# Nanobody substitutions against a DUF7669 domain-containing protein

The target is a DUF7669 domain-containing protein from Actinomycetes: MTARDDILAAANRLANRSSDRTFTLAEVITDVRRSGRRYAESTIRTHVTSRMCANAPNHHAVTYDDLYSLGDGRYRLNRES

The starting nanobody, numbered sequentially along its chain, was: QVQLVESGGGLVQAGGSLRLSCTASGYISSFNSLAWYRQAPGKERELVAAIMRRGSTLYADSVKGRFTISRDNTKNTVSLQMDSLKPEDTAVYYCNAKRASEGTDRIRSFWGQGTQVTVSS

Computed backbone of the complex, before any changes:
Amino acid sequence: MTARDDILAAANRLANRSSDRTFTLAEVITDVRRSGRRYAESTIRTHVTSRMCANAPNHHAVTYDDLYSLGDGRYRLNRES
Amino acid sequence: QVQLVESGGGLVQAGGSLRLSCTASGYISSFNSLAWYRQAPGKERELVAAIMRRGSTLYADSVKGRFTISRDNTKNTVSLQMDSLKPEDTAVYYCNAKRASEGTDRIRSFWGQGTQVTVSS
């Protein structure tokens, strides 16, 4: 089980609870911690905003195309890339 | 300053096709993502399709298999091929580009003015 796996699980829960299927970094951090995982906040932040974000500002840091930034701090899943 | 100009909208019968085009001032390969959004009367603006700098694409569930986003770095355009159109696709379609700001990790959105697509039954 990786941080990426746990963040994707959190993102899926959040998207399913939202009428527009979007979520924020803060919501991901809260949901991951509520599930009992103890990642550093900076680890979650780096994953959501960079490593896993297909249109992250630093495109060289992108490893996975899991998320899409809508701007203004909101994200959605890239469910079928 | 980035300017985006949409074209290709119009009136089409259900089952028909349209191709939207968006031409950017500047260099489209510098954008982190390019996208099409739409807004129908009385509804929130929604993401329709996006293409990332790395080449991956994202589609709204309602348009998968019918719409195709593509880009042409030579012509400085992003396009949306819309096939099998339905009356529910009637909306104003907006071109969107996102780019990192110089000297920051912030990403900034640029928007076109929109082009009307009307699908009659």

All structures and outcomes here were predicted by calculation, and none was checked by experiment.

## Round 1: E102S and S109R

The calculation disfavored E102S with S109R, and the starting design was kept. Neither CDR3 position had a persistent target contact before or after. The nanobody adopted a different pose, but local contacts did not explain the decline.

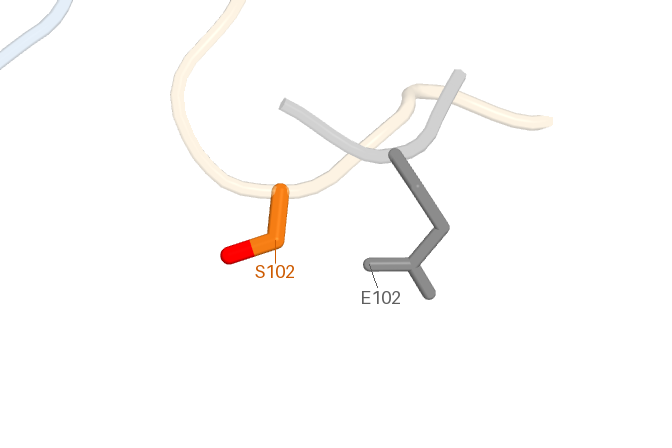
E102S, with the old binder overlaid on the new pose, the old side chain gray and the new orange; target residues, blue in the close-ups, are too distant to appear. In every panel, a dashed line is a polar contact in that particular model; the text follows the consensus of the predictions, so the two can differ.

## Round 2: M52L and L58I

M52L with L58I was strongly disfavored and discarded. In CDR2, M52 had rested against target A54 and Y68, and L58 against target Y68, R76 and N78. The variant could not be placed reliably. Both substitutions preserved hydrophobicity, suggesting that shape mattered here.

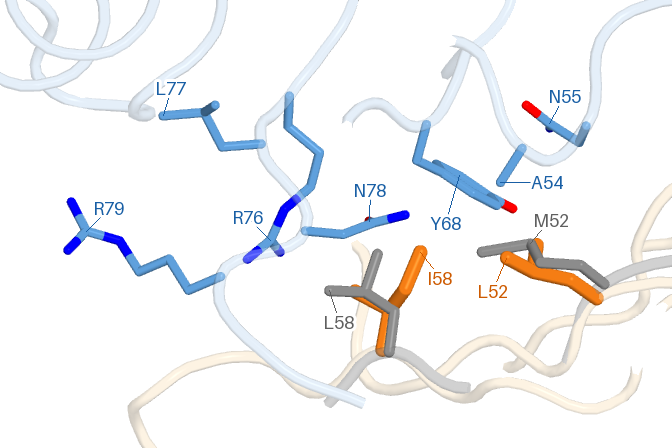
M52L and L58I near target A54, Y68, R76 and N78.

## Round 3: K98F and A100I

K98F and A100I together were disfavored and dropped. In CDR3, K98 had lain against target L70 and A100 against target P57. Larger hydrophobic groups might seem suited to such partners, but no dependable pose emerged. Either could have crowded the interface.

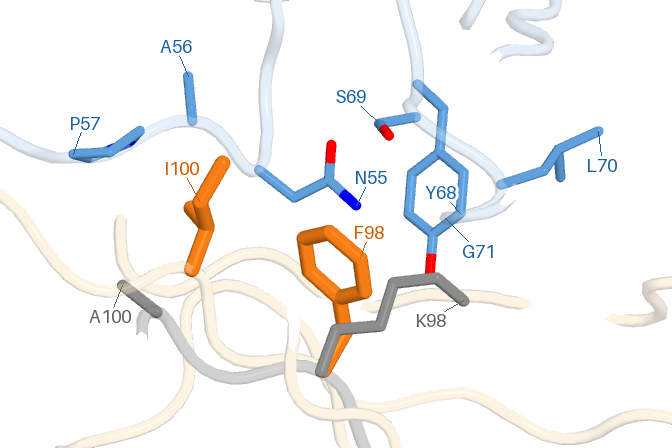
K98F and A100I near target P57, Y68 and L70.

## Round 4: S101D and I107F

The calculation was essentially indifferent to S101D with I107F, so the starting design stayed. Position 101 made no lasting contact in either form. I107 had only grazed target N55, P57 and S69, whereas phenylalanine settled against N55, A56 and P57. Binder R53 meanwhile lost its hydrogen bond to target H59, perhaps offsetting that gain.

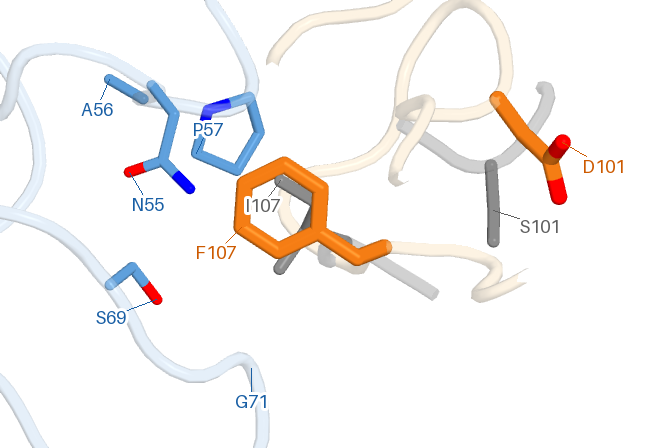
I107F and S101D, with target N55, A56 and P57.

## Round 5: I107W and S109R

I107W with S109R was favored by the calculation and became the best design so far. The broad tryptophan ring covered target N55, P57, S69 and G71, and arginine reached G71 where serine had made no stable contact. Binder S33 gained a hydrogen bond to target Y68, while binder R54 lost one to the backbone of target V62. Fuller coverage by CDR3 plausibly helped, although neither substitution was isolated.

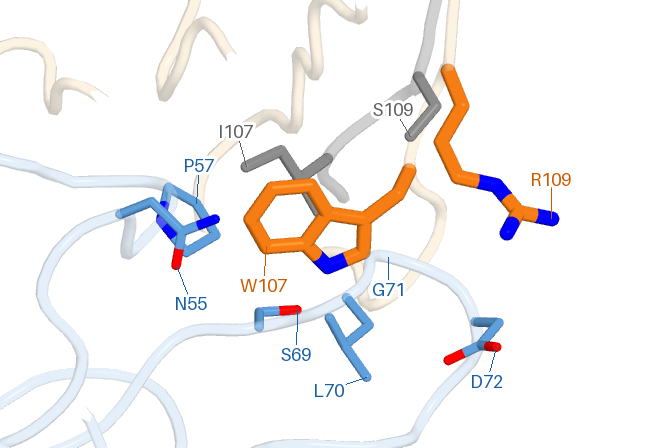
I107W and S109R beside target N55, P57, S69 and G71.

## Round 6: S33N

On the new background, S33N was heavily disfavored and rejected. This CDR1 serine had fitted against target N55 and Y68, hydrogen bonding to both. Asparagine can also form hydrogen bonds, yet the pose became uncertain, possibly because its larger amide lacked room.

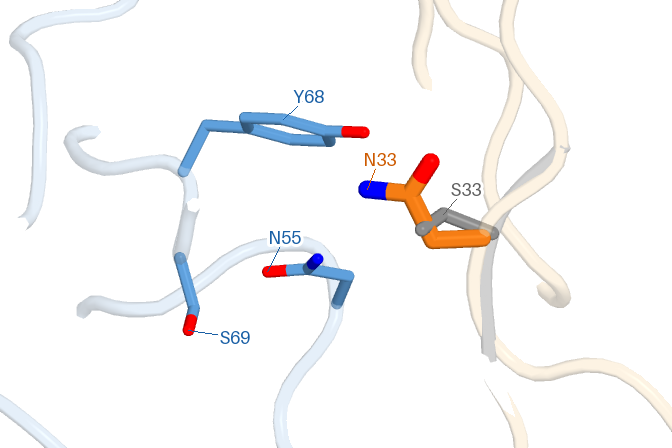
S33N overlaid on the earlier pose, near target N55 and Y68.

## Round 7: K98I

The calculation favored K98I, which was carried forward. Lysine had hydrogen bonded to target Y68 and lain against L70 and G71; isoleucine kept only the L70 contact. Binder E102 also came to rest on target P57, while binder R109 approached the like-charged target R74. A nonpolar neighbor probably suited L70 and avoided the cost of partly burying a charge.

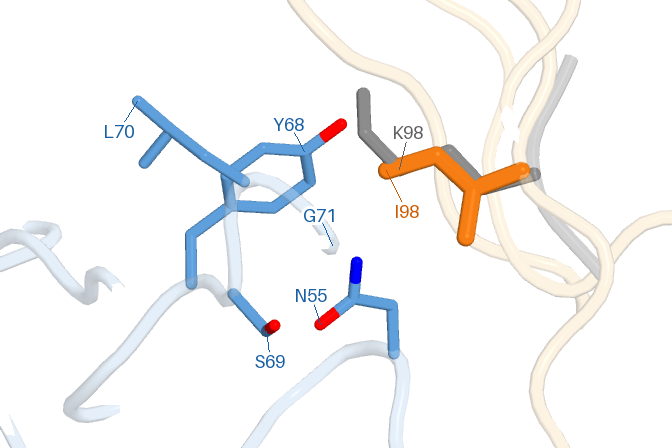
K98I beside target Y68, L70 and G71.

## Round 8: S33G and S56T

Together, S33G and S56T were favored, giving a new best design so far. Glycine gave up the serine's hydrogen bonds to target N55 and Y68 and only brushed them. In CDR2, threonine preserved the hydrogen bond to target D65 and, with its extra methyl group, also fitted against D65 and N78.

Binder M52 reached target N78, and binder N32 exchanged a hydrogen bond to the target backbone at P57 for one at N55. The interface may have seated better, but credit could not be divided between the substitutions.

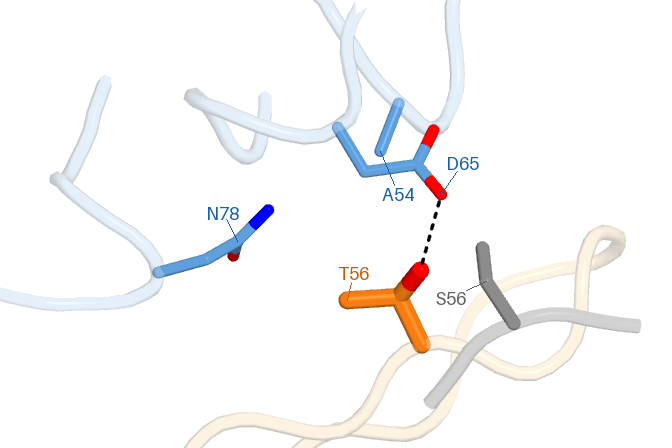
S56T beside target A54, D65 and N78.

## Round 9: G33K and N96V

G33K with N96V was strongly disfavored and was not retained. The pose changed, with lysine hydrogen bonding to the target backbone at H59, H60 and V62. Valine lost the faint contact that N96 had made with target Y68. The long lysine may not have fitted the site glycine had occupied.

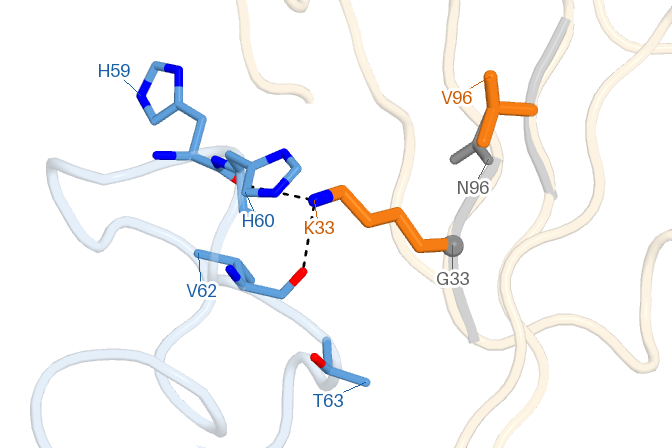
G33K and N96V, with the old binder overlaid on the new pose, near target H59, H60 and V62.

## Round 10: M52L and W107V

The calculation weighed heavily against M52L with W107V, and both were dropped. M52 had spanned target A54, N55, Y68 and N78, while W107 had covered N55, P57, S69 and G71. The variant had no reliable placement. Shorter, branched side chains probably could not reproduce that coverage, though their separate effects were unresolved.

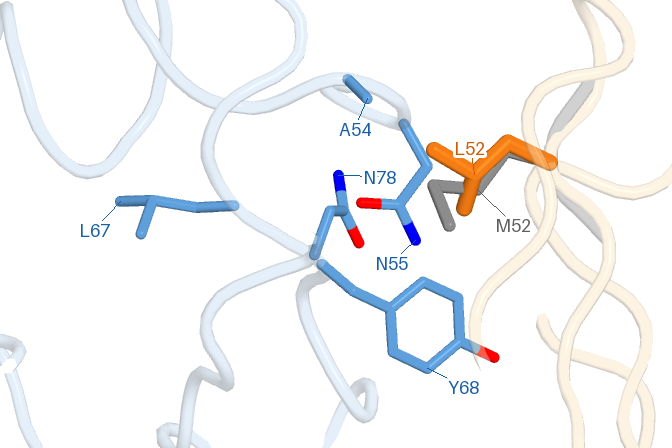
M52L overlaid on the earlier pose, near target A54, N55, Y68 and N78.

## Round 11: I98K

Restoring lysine through I98K was strongly disfavored, so isoleucine stayed. Lysine regained its hydrogen bond to target Y68 and still touched L70, but binder M52 lost target N78, and binder D61 neared the like-charged target E80. As in round 7, a nonpolar contact appeared to suit this position better than a hydrogen-bonded charge.

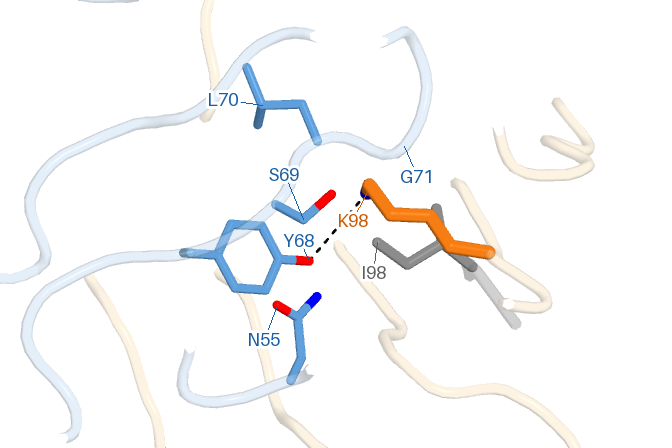
I98K beside target Y68 and L70.

## Round 12: A50H

A50H was sharply disfavored and set aside. This CDR2 alanine had sat against target Y68; with histidine, the calculation found no trustworthy pose. A space suited to a methyl group probably could not accept a polar ring.

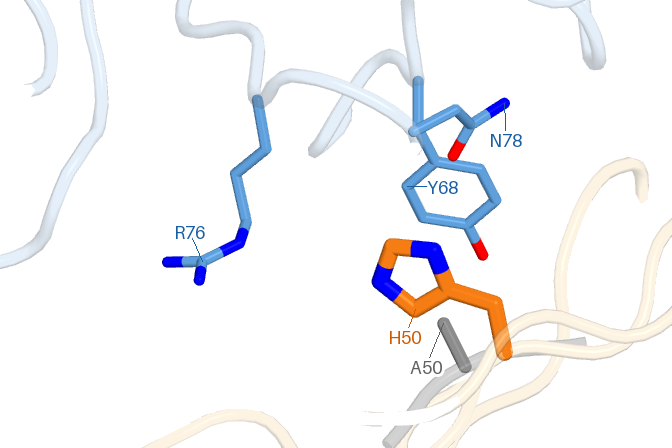
A50H near target Y68, R76 and N78.

## Round 13: A100N

A100N was neither favored nor disfavored, and alanine was kept. Asparagine rested against target P57 as alanine had, and its amide found no hydrogen-bond partner on the target. The position evidently tolerated a modest polar side chain without benefiting from it.

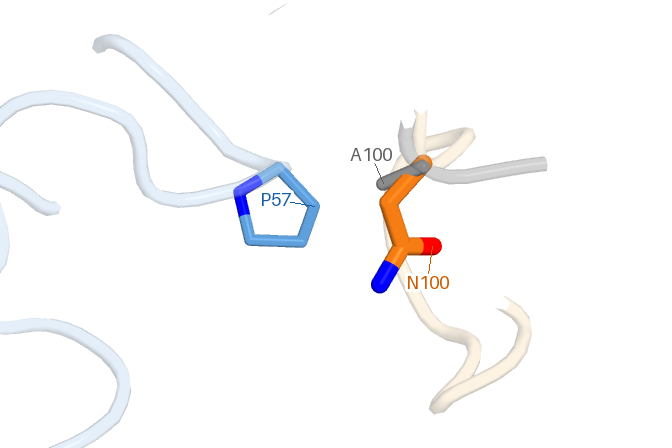
A100N beside target P57.

## Round 14: L58I and R109K

L58I with R109K was strongly disfavored, leaving the best design so far unchanged. Lysine preserved the contacts R109 had by then made with target G71 and D72, including a salt bridge to D72. Isoleucine still touched target Y68 and N78 but lost R76, and binder M52 lost N78. This pointed tentatively to the altered branching at position 58.

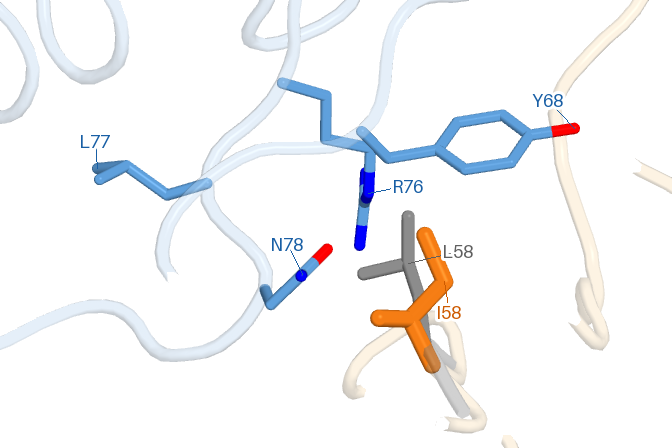
L58I beside target Y68, R76 and N78.

## Round 15: G33S and I98A

The calculation strongly disfavored G33S with I98A, and neither was adopted. Serine recovered its hydrogen bonds to target N55 and Y68, but alanine fell short of target L70. Binder M52 and L58 also lost target N78 and R76, respectively. The restored hydrogen bonds apparently could not compensate for the lost packing.

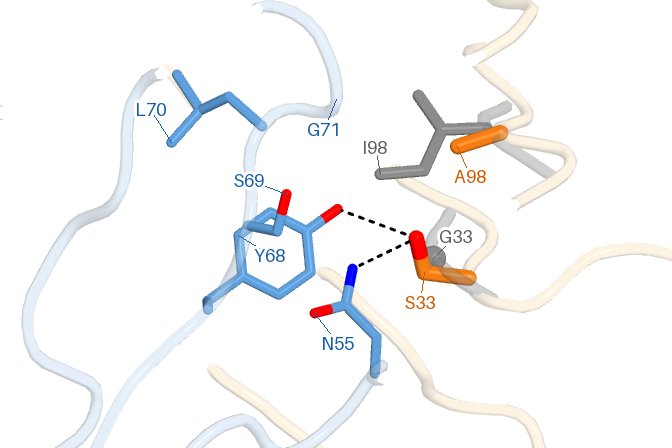
G33S and I98A near target N55, Y68 and L70.

## Round 16: M52R and L58M

M52R with L58M was also heavily disfavored and discarded. Both original residues had lain against target Y68 and N78, and the variant's position was uncertain. Arginine may have brought charge into a snug site, or methionine may have fitted less well than leucine.

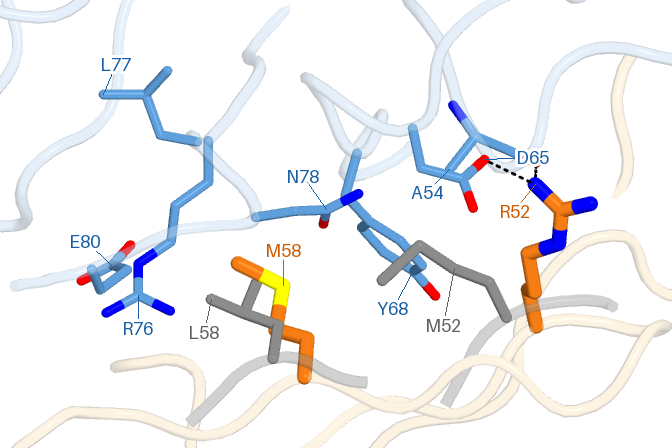
M52R and L58M near target A54, Y68, R76 and N78.

## Round 17: R109E

R109E was strongly disfavored, so arginine remained. Glutamate lost the contact with target G71 and the salt bridge to D72, and merely skimmed L70. Repulsion from the acidic D72 was a likely cause, and new hydrogen bonds elsewhere did not make up for the loss.

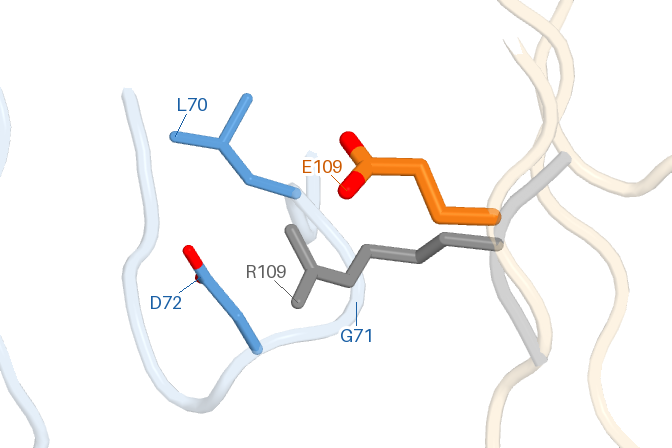
R109E near target L70, G71 and D72.

## Round 18: L34M and A50P

The calculation disfavored L34M with A50P, and the pair was dropped. CDR1 position 34 remained marginal to target Y68, and proline touched Y68 as alanine had. However, binder T56 lost its hydrogen bond to target D65, and binder M52 and R54 lost target N78 and V62. Proline's constrained backbone may have shifted CDR2.

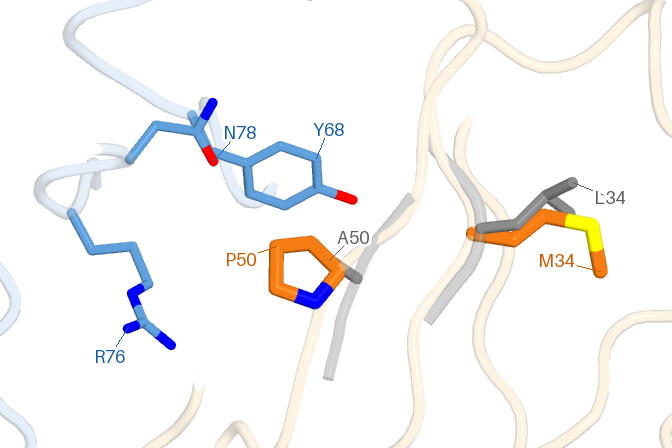
L34M and A50P near target Y68, R76 and N78.

## The resulting design

The best design overall came from round 8 and carried S33G, S56T, K98I, I107W and S109R. It was strongly favored over the start, and its interface was predicted with confidence.

Its sequence was: QVQLVESGGGLVQAGGSLRLSCTASGYISSFNGLAWYRQAPGKERELVAAIMRRGTTLYADSVKGRFTISRDNTKNTVSLQMDSLKPEDTAVYYCNAIRASEGTDRWRRFWGQGTQVTVSS

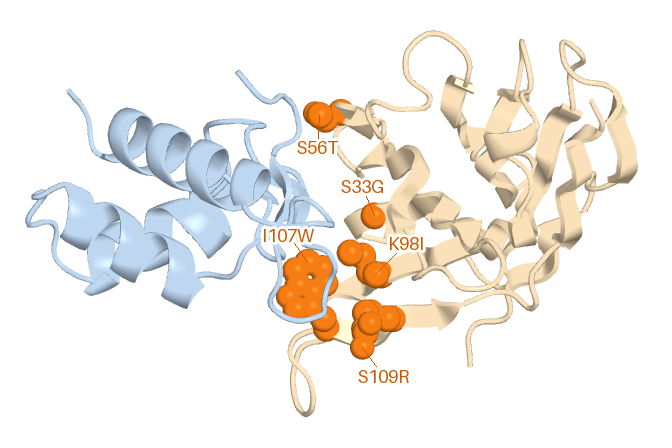
The final complex, with the target pale blue, the binder pale orange and side chains differing from the start as orange spheres.

## What the predictions favor

Around target Y68 and N78, the predictions favored closely fitted nonpolar side chains in CDR2: a small alanine at binder position 50, a flexible methionine at 52 and leucine at 58. At target D65, they favored a hydrogen bond from binder T56 alongside a salt bridge from binder R54. In CDR1, binder N32 bonded to the backbone of target N55, and position 33 appeared to need a very small residue.

In CDR3, the preferred arrangement placed isoleucine at 98 against target L70, tryptophan at 107 across target N55, P57, S69 and G71, and a positive charge at 109 beside target D72. Alanine or asparagine sufficed at binder position 100, against target P57.

The calculations argued against bulk at binder positions 33 and 50, lysine at 98 and a negative charge at 109. Even conservative replacements at 52 and 58 looked risky, although they were tried only in pairs. Added hydrogen bonds were a poor guide to predicted binding when the surrounding packing suffered.